The target was a bacterial lysozyme, a type of enzyme that cuts cell-wall peptidoglycan. Its binding site was made largely of loops, with contributions from helices and strands.

Target sequence: MNGTNGTQKGRRINAAGMAILKEREGLFLEAYKCPAGVWTIGYGCTKGIRPGMKITEAEAEEMLRKELAEFEERVEQTLSHIPLNDNQFSALVSLTYNCGPEPIAPGKVIRRCLEKRDYRGAAEGFLLWNKVGQRVLPGLVKRREMEKKLFLSEV

Starting design, an 83-residue helical minibinder: MKKEKAIKLAEEALELFATGPNPRAIGEFNKLYEEFKEYVPDSIAKKFLDVLFEMESMIENGEFIDDKFSKKIDEFFEELEKQ

In silico complex, binder last:
Amino acid sequence: MNGTNGTQKGRRINAAGMAILKEREGLFLEAYKCPAGVWTIGYGCTKGIRPGMKITEAEAEEMLRKELAEFEERVEQTLSHIPLNDNQFSALVSLTYNCGPEPIAPGKVIRRCLEKRDYRGAAEGFLLWNKVGQRVLPGLVKRREMEKKLFLSEV
Amino acid sequence: MKKEKAIKLAEEALELFATGPNPRAIGEFNKLYEEFKEYVPDSIAKKFLDVLFEMESMIENGEFIDDKFSKKIDEFFEELEKQ
């Protein structure tokens, strides 16, 4: 059985990667209702959320870690043939959490660079994911630079 | 004046969605709509509401920006900028 340790607990984003996600500040400790009538709390949890519900920051982090598991697994599986240190893994999890799997899809700059073990080129590829349509969004630029910096950081 | 302000409010909504879907973004969209509609004709306000509703739905469903949504955003801003 592949990865007995990983079957119960897969590879996880490190503290530096979690800090990027938390810094982007989507944390609400009390349930909030949008105009569409959906109750939400923490870092975006909508299941089972009721009016007046309150959570701690520790509970919100636990909810976020549960959501991250899907992305941690996807990055690990998609790039299983490519050596990644914990900072590189974590930066890619943060990127795919924000953008979905497209940045690491076959043919994309990040993926092509990783296939060649060109980690510096892959890091530059993060900066390409800063737009919606034709609009460059300053918040995405900043987030991509934080993720690039993490990707290039020594473990 | 009000085109510059309307564009800024629409960009702010897009910024909330794109930088990190979260429950705050859903709630902030309604606040942005109420302010936005004071600067634009009713027809444009209605188109902005349609965009915000789609953003909220995407957040709720865990969906990501794709080419189809990007095209809708470009078309919306093109129309807004013609005002």

The site included target residues between R24 and T46, F71 together with T96 to G100, and the stretch from V132 to R143. All structures and binding outcomes here were computed rather than measured. Each round made substitutions in the parent, the best binder up to that point, and a variant was carried forward only if it improved on that parent.

Round 1 combined T19S and D74S. T19, in helix 1, lay against target G139 and L140, while D74, in helix 4, touched target G133 and Q134. The calculation rated the variant about level with the parent. Both serines kept hydrogen bonds involving the backbone but lost the packing, suggesting that this packing had contributed little.

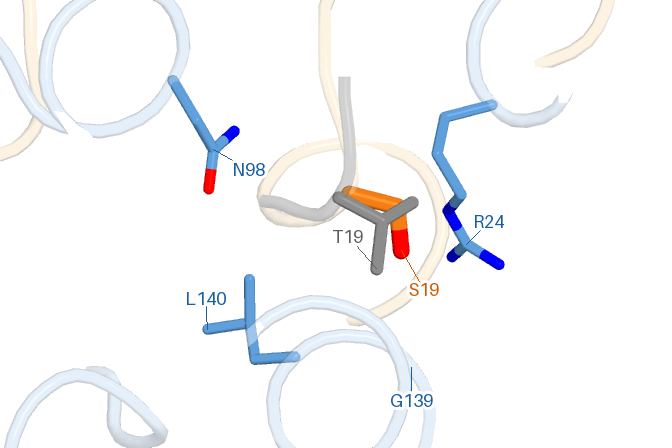
T19S, with the old side chain in gray, the new one in orange and target R24, N98, G139 and L140 in blue. Throughout, dashed lines are the polar contacts of just the one model drawn; some don't hold up in repeat predictions, and the text doesn't count them.

Round 2 changed the same threonine with T19M and added F53L in helix 3, where F53 had no lasting target contact. The variant outperformed in silico and became the parent. M19 retained target G139 and L140 and reached target R24 through packing and a backbone hydrogen bond, while L53 met target A36. Either new hydrophobic contact could have helped.

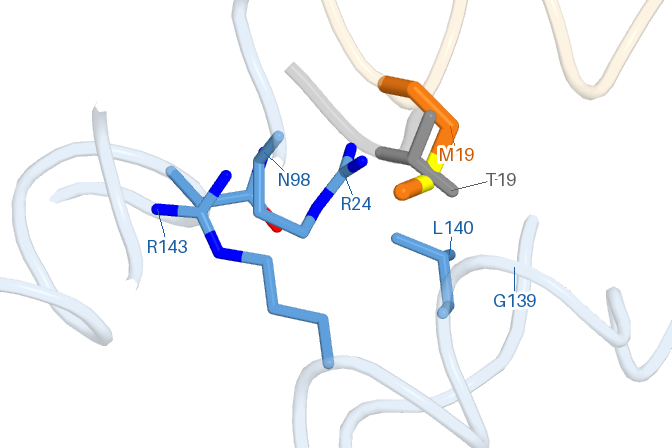
T19M near target R24, G139, L140 and R143.

Round 3 introduced E15R and M19Y in helix 1. E15 lay along target L137 to G139 and hydrogen-bonded to the G139 backbone, and M19 spanned target R24, G139 and L140. The pair was strongly disfavored by the calculation. No reliable binding arrangement emerged, perhaps because of the reversed charge, the bulky ring or both.

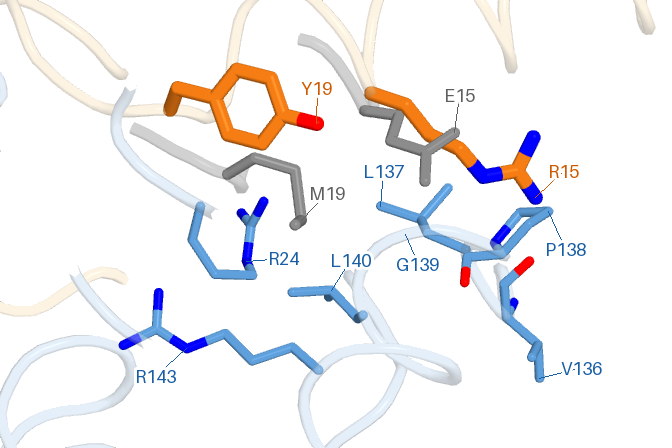
M19Y and E15R overlaid on the parent's pose, near target R24 and L137 to L140.

Round 4 tested I7V and L14Y, also in helix 1. I7 only grazed target R135, whereas L14 rested on target V132 and L137. This variant underperformed badly in silico. V7 still grazed its partner, but Y14 made scant contact, and binder I65 lost target V132. Tyrosine probably fitted this aliphatic patch poorly.

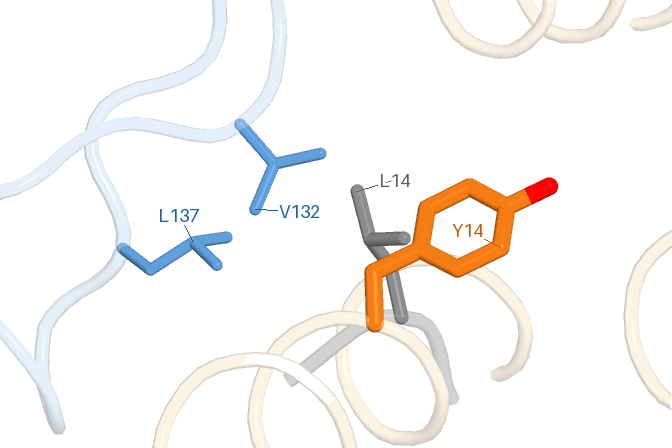
L14Y beside target V132 and L137.

In round 5, F17L altered a helix 1 residue without a steady target partner, and F29R replaced a helix 2 ring that touched target P35. The calculation showed no clear preference, so the parent stayed. R29 merely brushed the proline, and binder L14 and S70 lost their target contacts. The contacts did not explain why this cost so little.

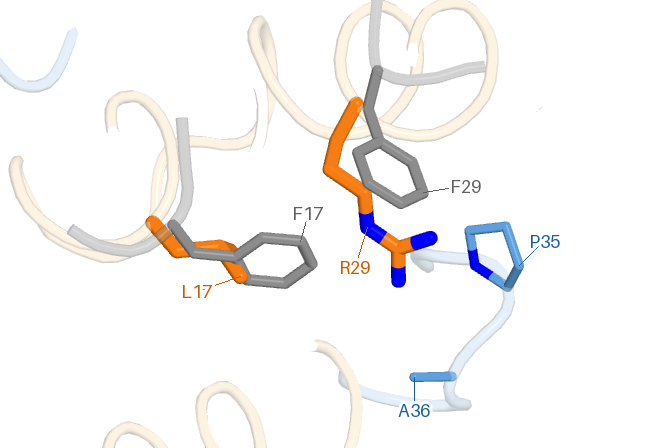
F29R and F17L with target P35 and A36.

Round 6 paired E15D, shortening the acid beside target G139, with F64M. From a binder loop, F64 nestled against target F71, N98, C99 and G100. The calculation disfavored the change. D15 kept its hydrogen bond, but M64 left that patch for target E102, making loss of the ring the likelier cause.

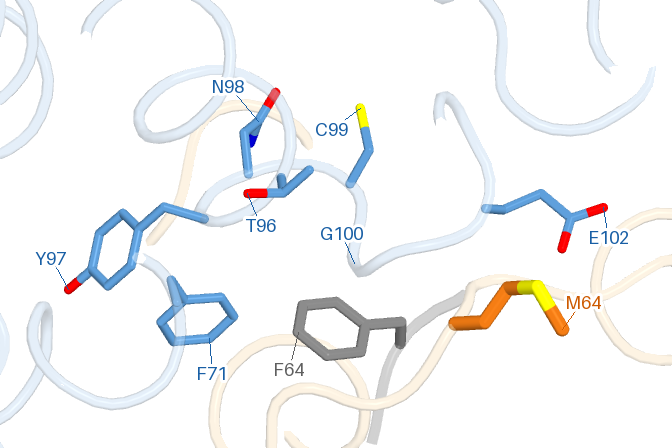
F64M near target F71, N98 to G100 and E102.

Round 7 repeated E15D alongside L14D, replacing the leucine on target V132 and L137. The variant underperformed by a wide margin in silico and could not be placed confidently. Pressing a carboxylate against hydrophobic side chains would strip away its water, a plausible penalty here.

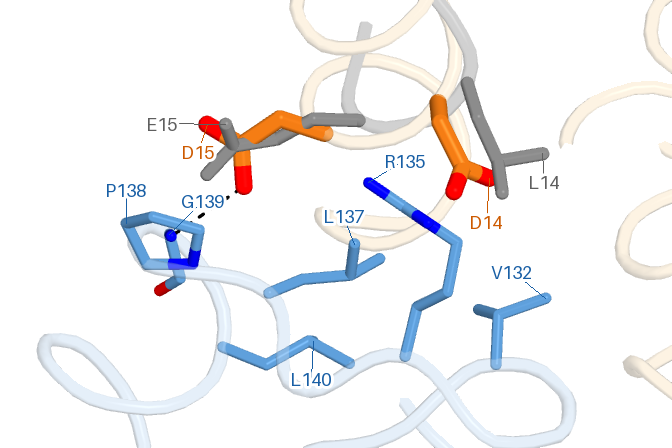
E15D and L14D near target V132, L137 and G139.

Round 8 brought together E60L, at helix 3's contact with target V38, and F64A, at the ring facing target F71. The result was heavily disfavored by the calculation, which found no dependable pose. Alanine presumably left the ring's space empty, though the leucine's effect could not be separated.

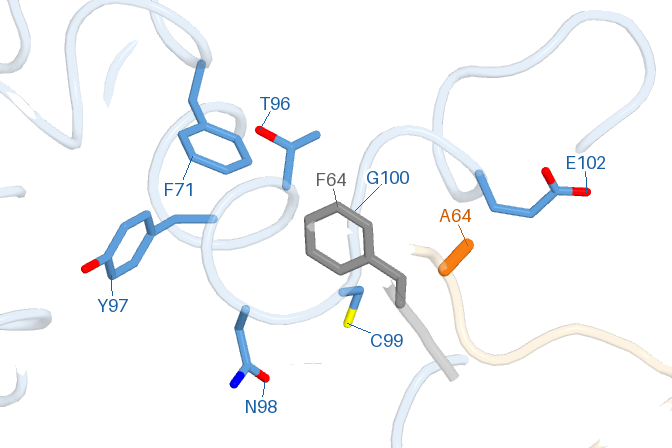
F64A facing target F71 and T96 to G100.

Round 9 tried F64L at that same patch with P23L in helix 2, where proline touched target F28 and Y32. In silico, the pair underperformed. L23 met target T40 and G44 instead, and L64 retained only target G100. Hydrophobicity alone seemed insufficient to replace the flat ring.

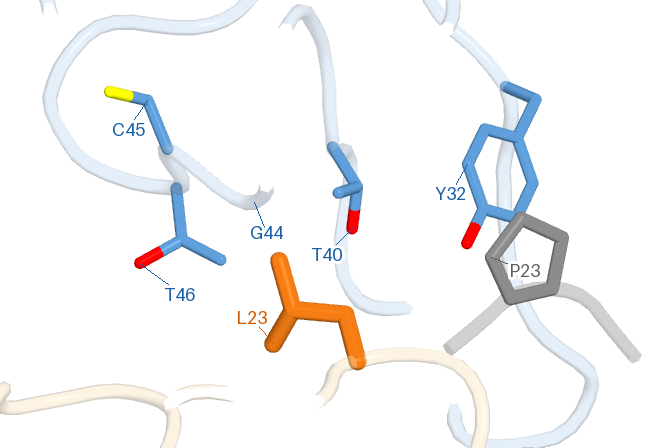
P23L near target Y32, T40 and G44, with the parent overlaid on the new pose.

Round 10 enlarged two rings through F17W and F77Y. F17 lacked a regular target contact, and F77, in helix 4, leaned on target R135. This combination was disfavored by the calculation. Y77 kept its partner and W17 gained none, but binder L14 lost target V132, possibly reflecting a shift in the binder's helices.

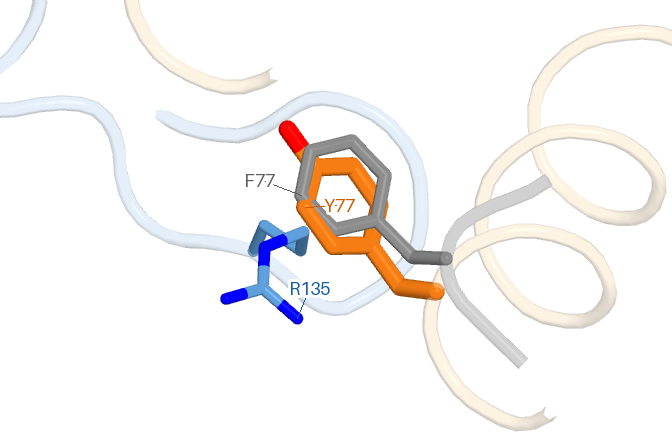
F77Y beside target R135.

Round 11 combined F64I, at the target F71 patch, with A18E in helix 1. A18 sat just within reach of target N98, V132, L137 and L140. The variant underperformed severely in silico, yielding no trustworthy pose. Glutamate may have been too large and charged for that mostly nonpolar space, and isoleucine may have replaced the ring poorly.

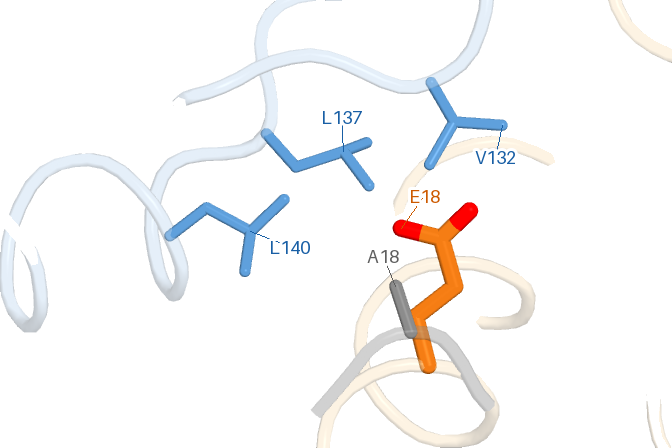
A18E overlaid on the parent's pose, near target V132, L137 and L140.

In round 12, E60W enlarged the residue on target V38, and I73F enlarged a helix 4 residue on target V132. The calculation disfavored the pair. W60 kept its partner, but F73 switched to target R135, whose salt bridge with binder E11 disappeared. The new phenylalanine may have disturbed that charge pairing.

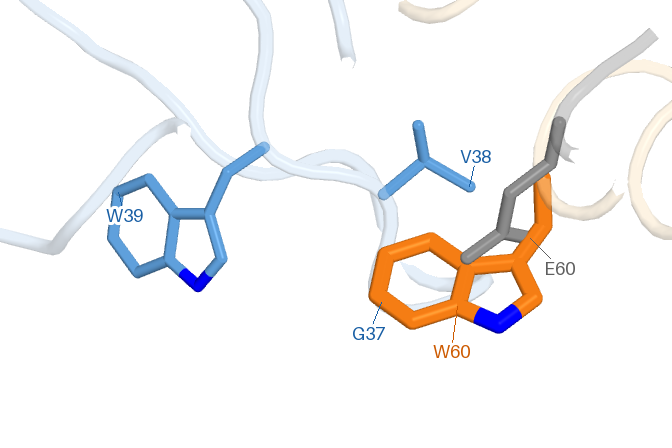
E60W beside target G37, V38 and W39.

Round 13 tested F64H at the target F71 patch and D74S beside target G133 and Q134. The variant underperformed in silico. H64 preserved much of the packing and hydrogen-bonded to the backbone of target Y97 and G100, while S74 bonded to target G133 and binder S70 ceased to. The new bonds perhaps failed to repay the burial of a polar ring.

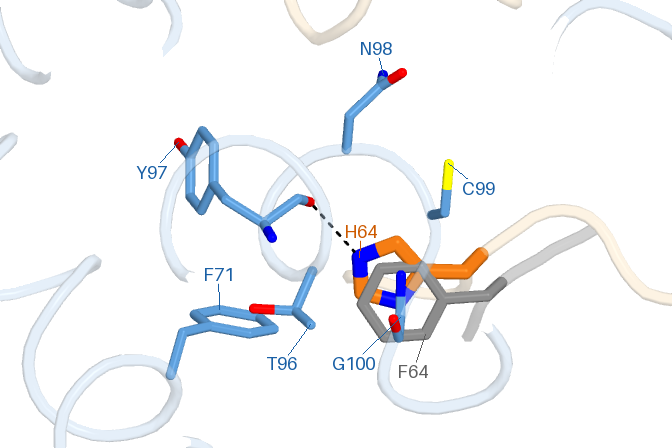
F64H near target F71, Y97, C99 and G100.

Round 14 introduced E15K at the contact with target L137 to G139, and E60D at the contact with target V38. It was sharply disfavored by the calculation, with no convincing placement. As with arginine earlier, a likely problem was that lysine's side chain could not accept a hydrogen bond from the target backbone.

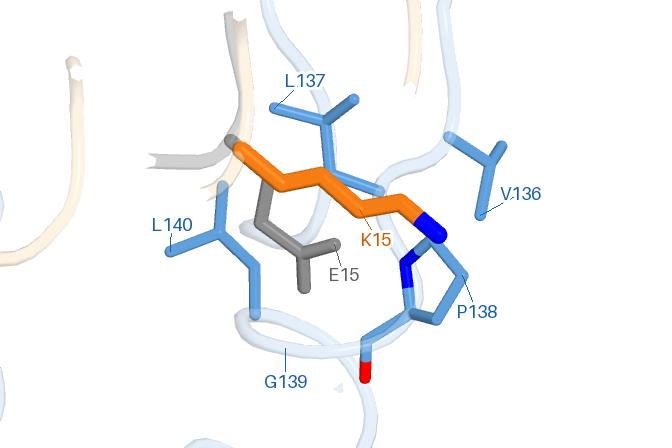
E15K overlaid on the parent's pose, beside target V136 to L140.

Round 15 revisited E60W, facing target V38, with P21W in a loop that skimmed target E25, T40 and G44. The two tryptophans underperformed in silico. W21 reached target P35 and W60 added target T46, but binder M19 lost its hydrogen bond to target R24. The added bulk may have unsettled the fit.

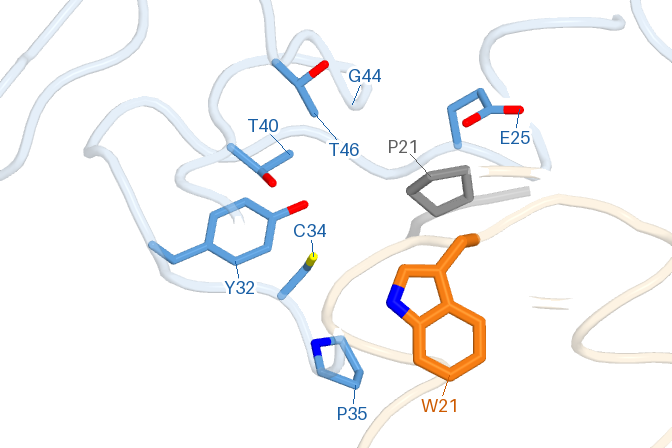
P21W near target E25, P35, T40 and G44.

Round 16 made adjacent substitutions in helix 3, E60L and N61G. E60 touched target V38, while N61 had no persistent target partner. The variant was favored by the calculation and became the parent. L60 stayed on the valine, G61 made no steady contact, and binder R24 and F69 gained target G26 and V132, respectively. Leucine plausibly suited the nonpolar valine, although glycine may also have helped. This pointed to F64A as the main liability in round 8.

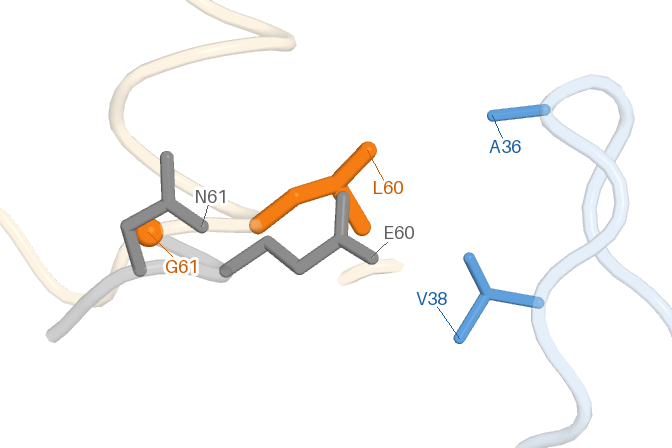
E60L and N61G near target A36 and V38.

Round 17 paired E15D with G20Q. In this parent, E15 touched target P138 and bonded to the G139 backbone, while loop residue G20 lightly met target E25 and N98. The variant outperformed in silico, and both substitutions were kept. D15 preserved those contacts and added target L137, and Q20 lay against target R24 and E25, although binder M19 lost some packing. Glutamine's reach may have supplied the gain, but neither change was tested alone.

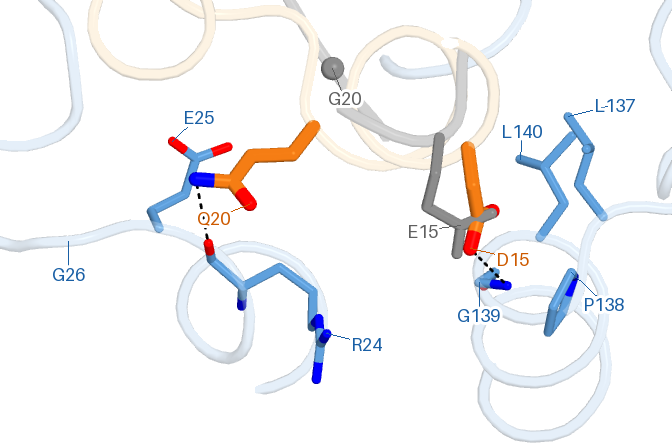
E15D and G20Q with target R24, E25 and L137 to G139.

The best design overall carried E15D, T19M, G20Q, F53L, E60L and N61G. It far outperformed the starting design in silico, with a confidently predicted interface.

Final sequence: MKKEKAIKLAEEALDLFAMQPNPRAIGEFNKLYEEFKEYVPDSIAKKFLDVLLEMESMILGGEFIDDKFSKKIDEFFEELEKQ

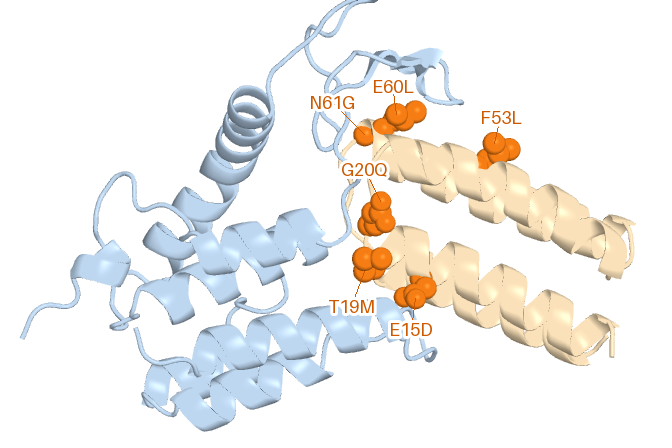
The final complex, with the target in pale blue, the binder in pale orange and substituted side chains as orange spheres.

For this target, the predictions favored phenylalanine at binder position 64, against target F71 and N98 to G100. Every replacement fared worse, though each came with a second substitution. They also favored aliphatic side chains on nonpolar patches: binder L14, I65 and I73 around target V132, L60 on target V38, and a small A18 beside target L140.

Among polar contacts, the favored designs kept an acid at binder position 15 for the target G139 backbone, and binder E11 and E81 paired with target R135. Flexible methionine and glutamine at binder positions 19 and 20 reached target R24. With the same caution about paired changes, the predictions argued against positive charge at position 15, acids at 14 or 18, and bulky rings at 14, 19, 21, 60 or 73.